The binder covered a mostly helical surface of a helicase-associated domain-containing protein from Curtobacterium, where aromatic side chains lay among arginines and other polar groups. Every structure and change in binding described here came from a computational model that evaluated predicted interfaces, with nothing measured.

The target had this sequence: MPAPTTALAALHAEYSDHATQSALTLTLDQRRGVAFYLADTDDAVEVESFVRRWTDRVHDLDDFVDKHGRMPRADSTRPRPATAEQTLVDTLTYFRQVGAAGGYCSYQVRRLEAVPGFAWNPRDAQWSSMLAAHQQFWVDHQRPPRRRATDPAEVTIGRWVAQQRAQHARGRLLPEREQQLRAARFRVL

The binder, a 67-residue miniprotein, started as: MTREEAYKKYLEIAKEYLPDDEELAEYVAKKFDKMMDDDDYEFLFWMFKDFVEQTLWNAEEYKEENQ

Computed backbone of the complex, before any changes:
């Protein structure tokens, strides 16, 4: 088994401490979090079935990420493949919807955030990753990335920049993205 | 199975958890149906049970914090 992430280790250390305390000293949120923590670490004497099921789905996600080095990806093939990966895609949709509605205790939120590559808004995370790659390219090379270069990473960033400019010219760039691009150290637009 | 048939199943499940509150049962079933656009209904019925149980936990938390 690979070592847990630093974020996961910190979360578990915190809730290990909560689990040793009297329930009278814990908030309701913390008590609920301890229930999930004990199921997560297989230390629970008794586990409500939905706590067990939620935790198992997180463990299945962990196992996938550990094995493949990436988050599960949606498959556009129709009819949709009946694979474990597509079940995890559905699970991720569910996690994100409940989390966006504020439906999880603090432990559940932080446990999902500790899964490598997990993002509450994966499209926003991918976009932000490309902005960061552009800024880092400028730091490393002191020039903009080219759309027609031999380095595929450079080409990818250059094409992304062109896409942002095209979206902006058509009035289709999200306002919050335009704001971020205008605030960036190195010009995209 | 059609999406309409799946919704009826969600409602049936919700009424088992909430036999005395049809309005809330309909609310959670409709909300879940809108949230999940998928055709793996066996998986969805399992997830819906978790959704109802999480909703009930949240309702208890709200009562305790706002009493």
């Amino acid at each position: 088994m690979p070592a847990p992430t630093t974020a996961l280790a910190a979360l578990h250390a915190e809730y290990s401490d909560h689990a040793t305390q009297s329930a009278l000293t814990l908030t309701l949120d913390q008590r609920r979090g301890v229930a999930f923590y004990l199921a997560d670490t297989d230390d629970a004497v008794e586990v409500e079935s939905f706590v067990r099921r939620w935790t198992d789905r997180v463990h299945d996600l962990d196992d996938f990420v550990d094995k493949h080095g990436r988050m599960p990806r949606a498959d556009s093939t129709r009819p949709r493949p009946a694979t474990a990966e597509q079940t995890l895609v559905d699970t991720l949709t569910y996690f994100r919807q409940v989390g966006a509605a504020g439906g999880y205790c603090s432990y559940q939120v932080r446990r999902l955030e500790a899964v490598p590559g997990f993002a509450w808004n994966p499209r926003d995370a991918q976009w932000s990753s490309m902005l960061a790659a552009h800024q880092q390219f400028w730091v490393d090379h002191q020039r903009p990335p080219r759309r027609r270069a031999t380095d595929p990473a450079e080409v990818t960033i250059g094409r992304w920049v062109a896409q942002q400019r095209a979206q902006h010219a058509r009035g289709r760039l999200l306002p919050e993205r335009e704001q971020q691009l205008r605030a960036a150290r190195f010009r995209v637009l | 199975m059609t999406r309409e048939e799946a919704y009826k199943k969600y409602l049936e499940i919700a009424k088992e958890y909430l036999p005395d509150d049809e309005e809330l049962a309909e609310y959670v079933a409709k909300k879940f149906d809108k949230m999940m656009d998928d055709d793996d209904y066996e998986f969805l019925f399992w997830m819906f049970k978790d959704f109802v149980e999480q909703t009930l936990w949240n309702a208890e938390e709200y009562k305790e914090e706002n009493q």

Each step altered the binder and was compared with the working design, the best one up to that point.

The first step, p.Phe32Leu/p.Glu53Leu, was predicted to be harmful. Binder Phe32 had rested against target Tyr94, while binder Glu53 had touched target Phe50 and formed a salt bridge with target Arg53. The variant could not be placed reliably on the target, and neither substitution could be blamed alone.

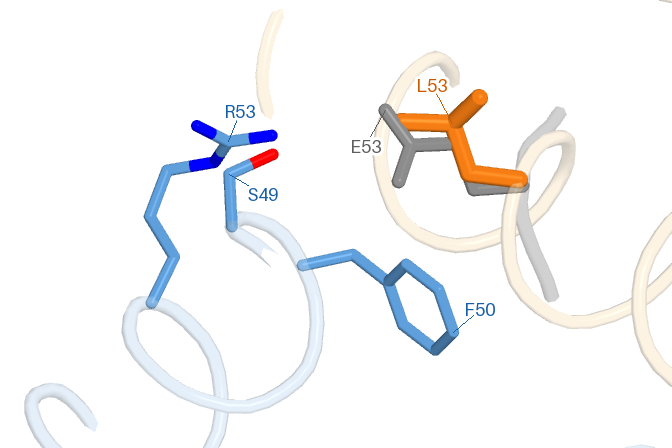
Binder p.Glu53Leu is shown near target Ser49, Phe50 and Arg53, with the old side chain gray, the new one orange and target residues blue. The close-ups each come from a single predicted structure, whose polar contacts are dashed; the text goes by what most predictions agree on, which may be fewer bonds.

Next, p.Trp57Tyr ranked lower. The tryptophan, in the binder's third helix, had nestled against target Arg32, Phe36, Glu48, Phe50 and Val51. With tyrosine the model found no convincing binding arrangement, perhaps because the smaller ring could not span that broad patch.

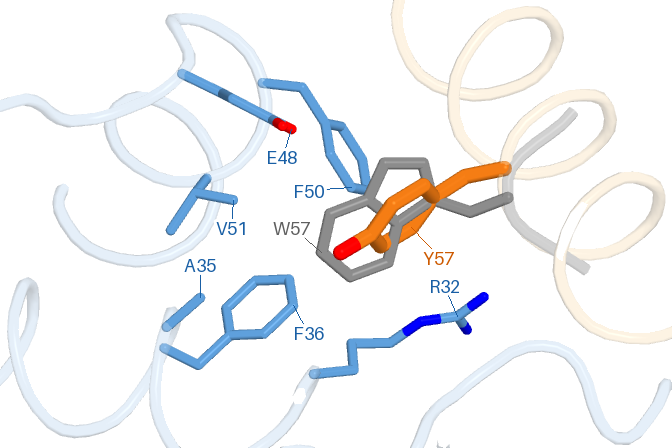
Binder p.Trp57Tyr is shown with target Arg32, Phe36, Phe50 and Val51.

For p.Asp38Ser, the predicted effect was strongly positive. This loop aspartate had formed a salt bridge with target Arg80 but sat close to the negative charge of target Asp90. Serine hydrogen-bonded to both, suggesting that a neutral hydroxyl relieved the repulsion while keeping a polar link. This became the working design.

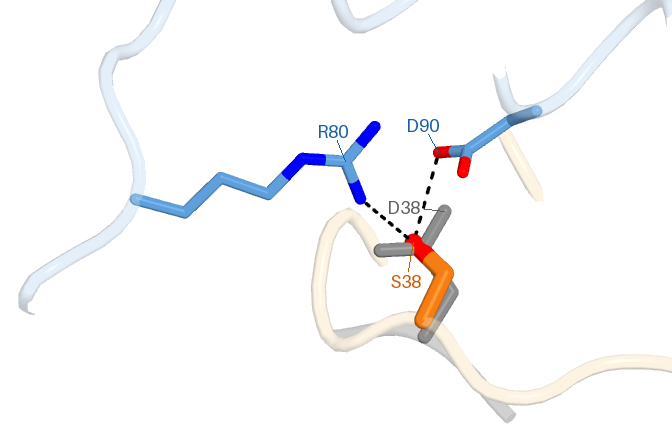
Binder p.Asp38Ser is shown with target Arg80 and Asp90.

The pair p.Gln54Leu/p.Glu64Met was computed to be unfavorable. Leucine kept the glutamine's packing against target Phe50 and Tyr104 but lost its hydrogen bonds to target Gln108 and the Gly103 backbone. Binder position 64 also let go of target Leu28, so either loss could have mattered.

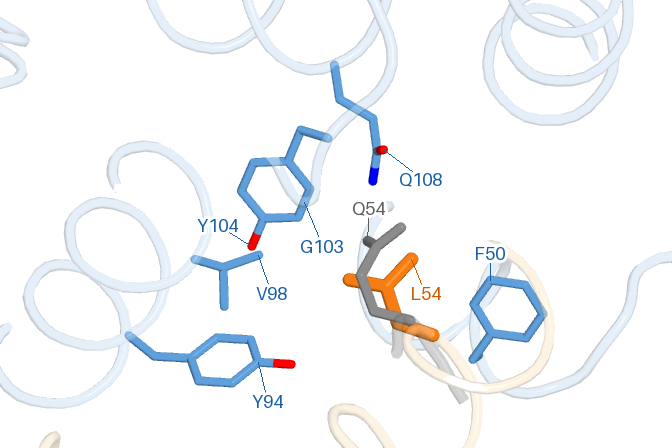
Binder p.Gln54Leu is shown with target Phe50, Gly103, Tyr104 and Gln108.

With p.Glu53Pro/p.Glu60Arg, the design ranked far lower. Proline still touched target Phe50 but lost the bridge to target Arg53, and the new arginine found no lasting partner. Proline lacks a backbone amide hydrogen and may have distorted the third helix, although its effect was not isolated.

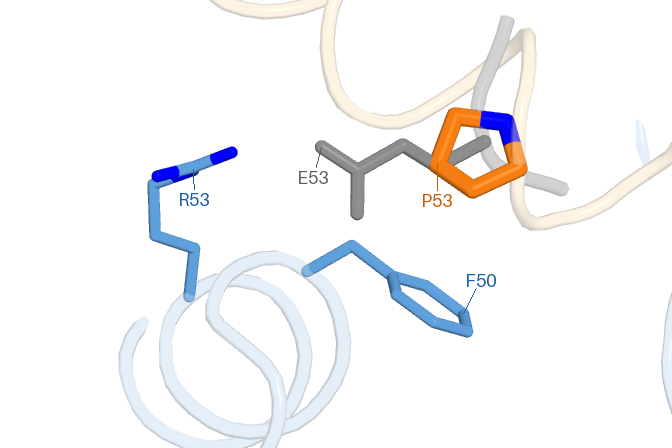
Binder p.Glu53Pro is shown with target Phe50 and Arg53.

The substitution p.Glu61Phe was predicted to be tolerated, with no real gain. The ring lay against target Leu28 and Arg32, as the glutamate had, but gave up the salt bridge to that arginine. Nonpolar contact apparently served about as well, and the working design kept its glutamate.

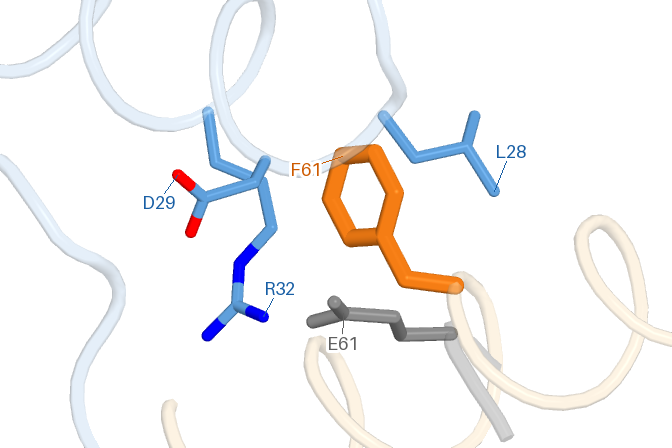
Binder p.Glu61Phe is shown with target Leu28, Asp29 and Arg32.

Then p.Val28Leu/p.Phe43Tyr was predicted to be helpful. Binder position 28, in the second helix, made no persistent target contact before or after. In the third helix, Tyr43 retained the ring's packing against target Thr87 and Asp90 and added hydrogen bonds to target Arg57 and Thr91. The hydroxyl offered a plausible explanation, but the substitutions were never separated, and both entered the working design.

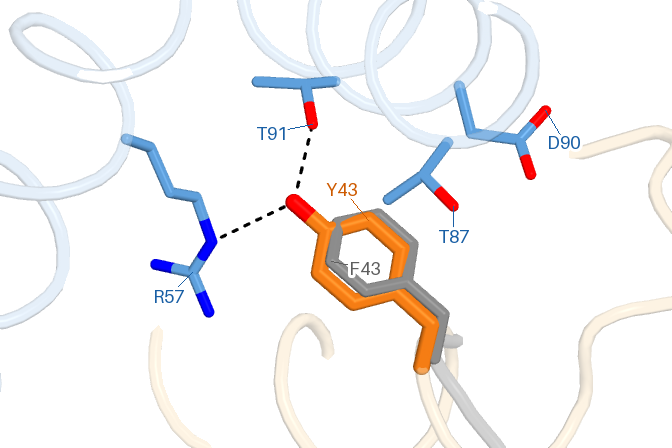
Binder p.Phe43Tyr is shown with target Arg57, Thr87, Asp90 and Thr91.

One helical turn along, p.Met47Leu ranked higher. Methionine had leaned on target Tyr94, and leucine touched both that ring and target Arg57. A compact, branched side chain may have fitted the space between them more snugly. It too was carried forward.

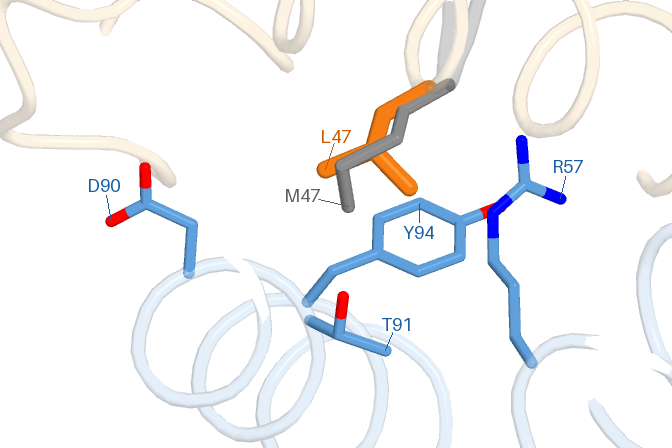
Binder p.Met47Leu is shown with target Arg57, Asp90, Thr91 and Tyr94.

The predicted effect of p.Met36Phe was negative. Both side chains at this loop position met target Asp90, Thr93 and Tyr94, so their own contacts did not explain the result. Neighboring binder Met35 lost touch with target Tyr94, hinting that the rigid ring disturbed the local fit.

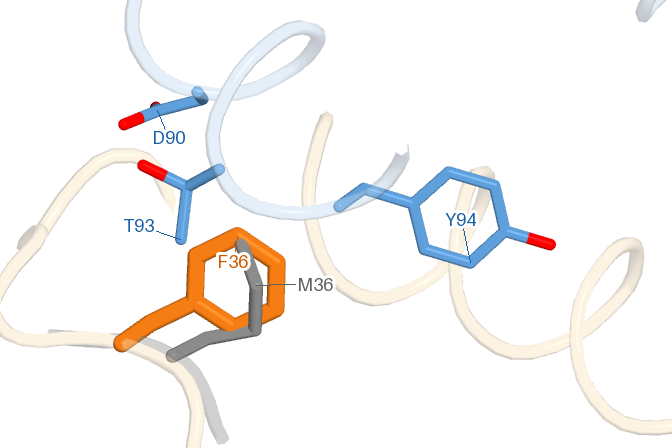
Binder p.Met36Phe is shown with target Asp90, Thr93 and Tyr94.

A charge reversal, p.Glu53Lys, was predicted to be harmless but no better, and was set aside. Lysine kept the contact with target Phe50 and hydrogen-bonded to target Ser49, while facing a like charge on target Arg53. The original salt bridge therefore seemed replaceable.

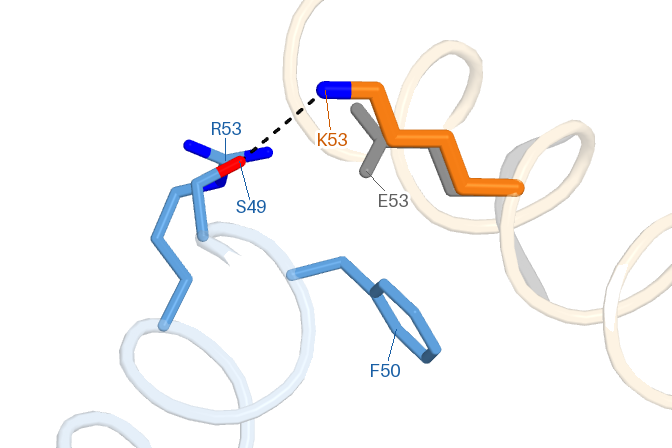
Binder p.Glu53Lys is shown with target Ser49, Phe50 and Arg53.

The combination p.Leu47Phe/p.Ala59Glu was predicted to be damaging. Phenylalanine reached target Asp90 and Thr91 as well as the leucine's partners, but binder Tyr43 lost its hydrogen bond to target Arg57 and its packing against Asp90. Crowding was one possible cause, although binder Glu59, which held no lasting target contact, could also have contributed.

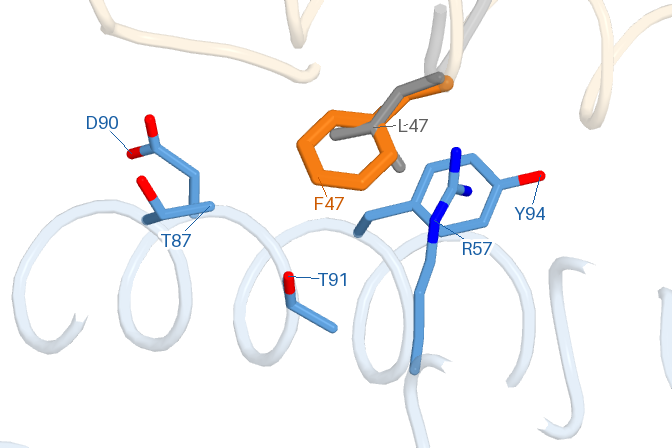
Binder p.Leu47Phe is shown with target Arg57, Asp90, Thr91 and Tyr94.

With p.Glu53Lys/p.Glu60Lys, the ranking hardly moved, and the working design stood. Binder Lys53 again reached target Ser49 and Phe50, while position 60 went from grazing target Arg32 to having no regular partner. Several binder contacts with target Arg57 dropped out and binder Trp46 gained one, without an evident net cost.

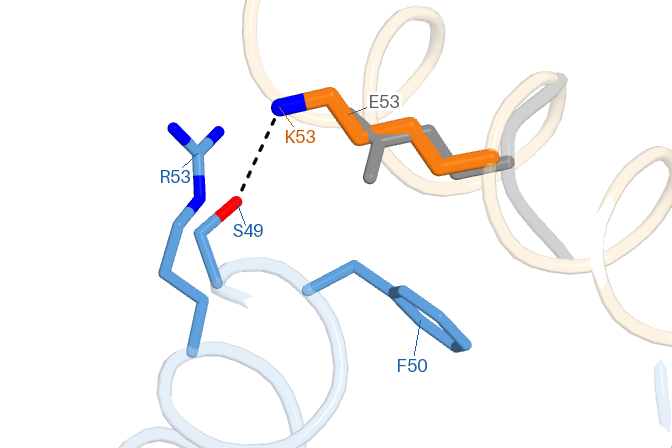
Binder p.Glu53Lys is shown with target Ser49, Phe50 and Arg53.

The substitution p.Trp46Glu was computed to be neutral and was not kept. Tryptophan and glutamate each only brushed target Arg57, which suggested that this position in the third helix was too peripheral for either size or charge to matter much.

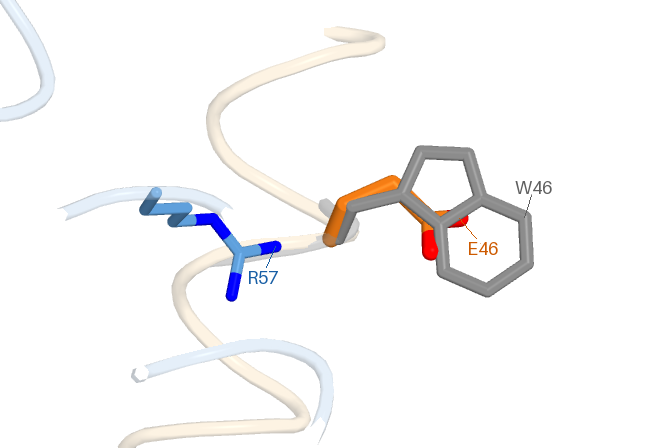
Binder p.Trp46Glu is shown with target Arg57.

For p.Gln54Trp, the predicted effect was strongly negative. The indole spread across target Phe36, Phe50, Gly103, Tyr104 and Gln108 and hydrogen-bonded to the Gly103 backbone. Yet the hydrogen bond to target Gln108 disappeared, as it had with leucine. The site appeared to prefer a slender polar side chain to a larger contact surface.

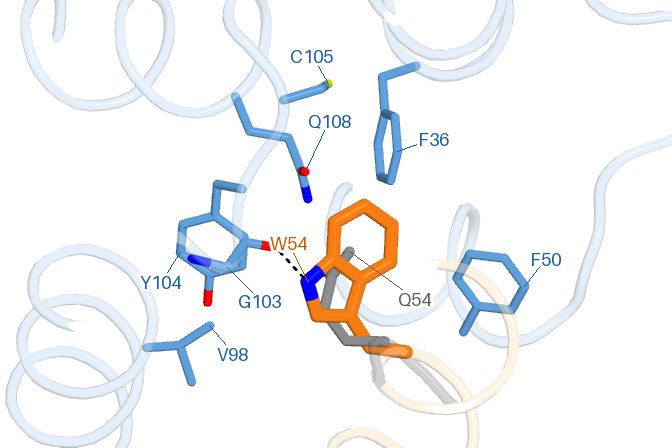
Binder p.Gln54Trp is shown with target Phe36, Phe50, Gly103, Tyr104 and Gln108.

In a binder loop, p.Leu18Ile ranked about level with the working design and was dropped. Neither isomer made sustained contact with the target, consistent with a conservative change away from the interface.

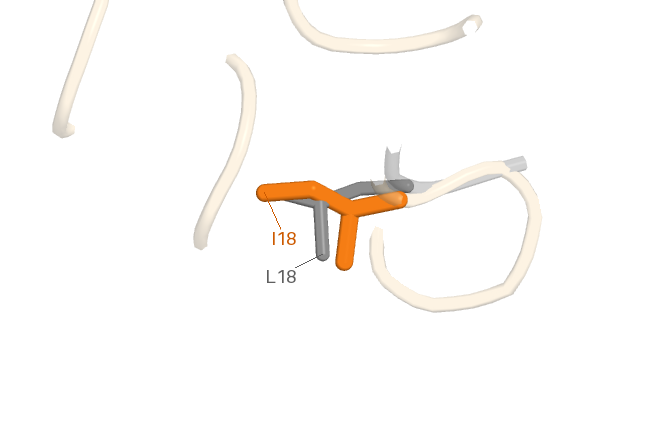
Binder p.Leu18Ile is shown, with no target residue near enough to draw.

Together, p.Asp40Asn/p.Glu61Phe were predicted to be tolerated, without improving the working design. In the loop, asparagine replaced a like-charge approach to target Asp90 with a hydrogen bond. Binder Phe61 lay against target Leu28, Arg31 and Arg32, again at the expense of the salt bridge.

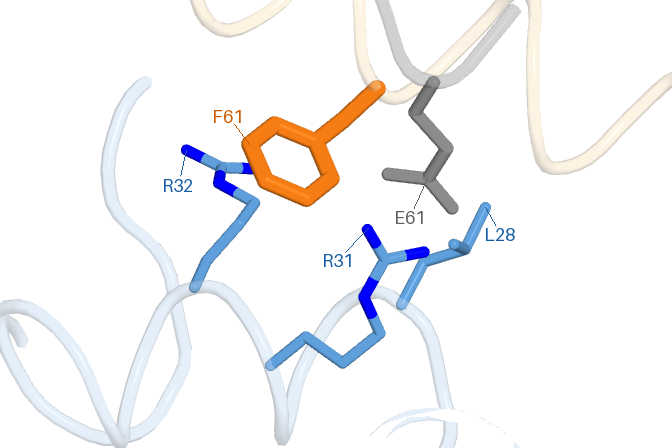
Binder p.Glu61Phe is shown with target Leu28, Arg31 and Arg32.

On its own, p.Asp40Asn was also computed to be neutral and was left out. The amide hydrogen-bonded to target Thr87 and Asp90. Removing a negative charge near that aspartate thus did not repeat the gain seen at binder position 38, a difference the contacts left unexplained.

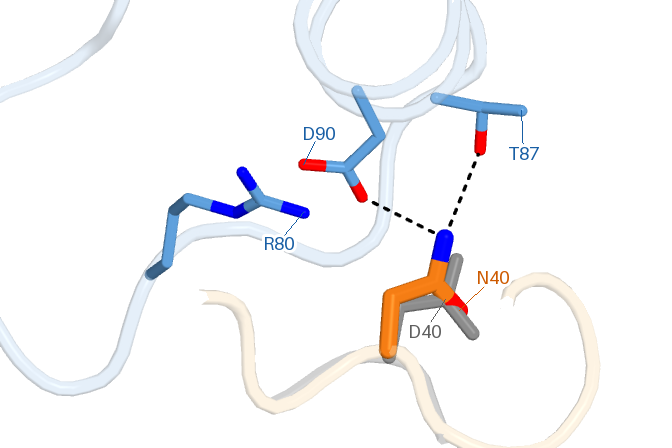
Binder p.Asp40Asn is shown with target Arg80, Thr87 and Asp90.

The best design carried p.Val28Leu/p.Asp38Ser/p.Phe43Tyr/p.Met47Leu. It ranked far higher than the starting design and had a confidently predicted interface.

Its sequence was: MTREEAYKKYLEIAKEYLPDDEELAEYLAKKFDKMMDSDDYEYLFWLFKDFVEQTLWNAEEYKEENQ

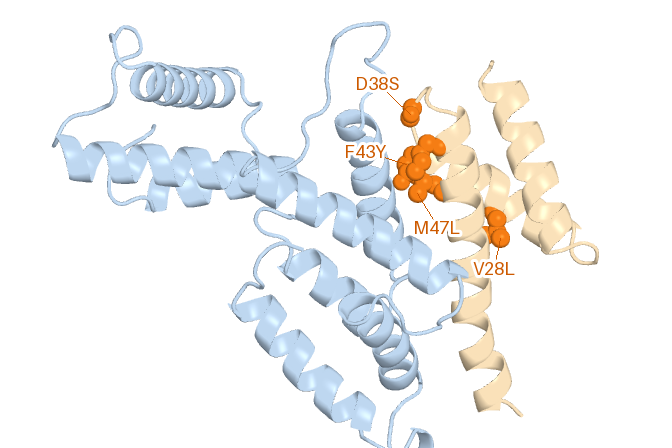
The whole final complex is shown with the target pale blue, the binder pale orange and the side chains that differ from the start as orange spheres.

The predictions favored a binder that matched each part of this surface in both size and polarity. Around target Tyr94, binder Phe32, Met35, Met36, Leu47 and Phe51 supplied the nonpolar packing, with flexible methionine preferred to phenylalanine at 36 and leucine preferred to methionine at 47. Between target Arg80 and Asp90, a small neutral hydrogen-bonding residue, serine at binder position 38, gave the largest predicted gain. Binder Tyr43 offered a ring with a polar tip to target Arg57 and Thr91, though its credit was shared with binder Leu28, and binder Asp50 paired with target Arg53 and Arg57.

Farther along the third helix, the predictions favored glutamine at binder position 54, facing target Gln108, and a large tryptophan at 57, against target Arg32, Phe50 and Val51. Binder positions 40, 46, 53 and 61 each accepted a change of charge. The predictions argued against aspartate at 38, bulky rings at 36 and 54, and a smaller ring at 57. Less certainly, because they came paired with other substitutions, they also argued against phenylalanine at 47 and proline within the third helix.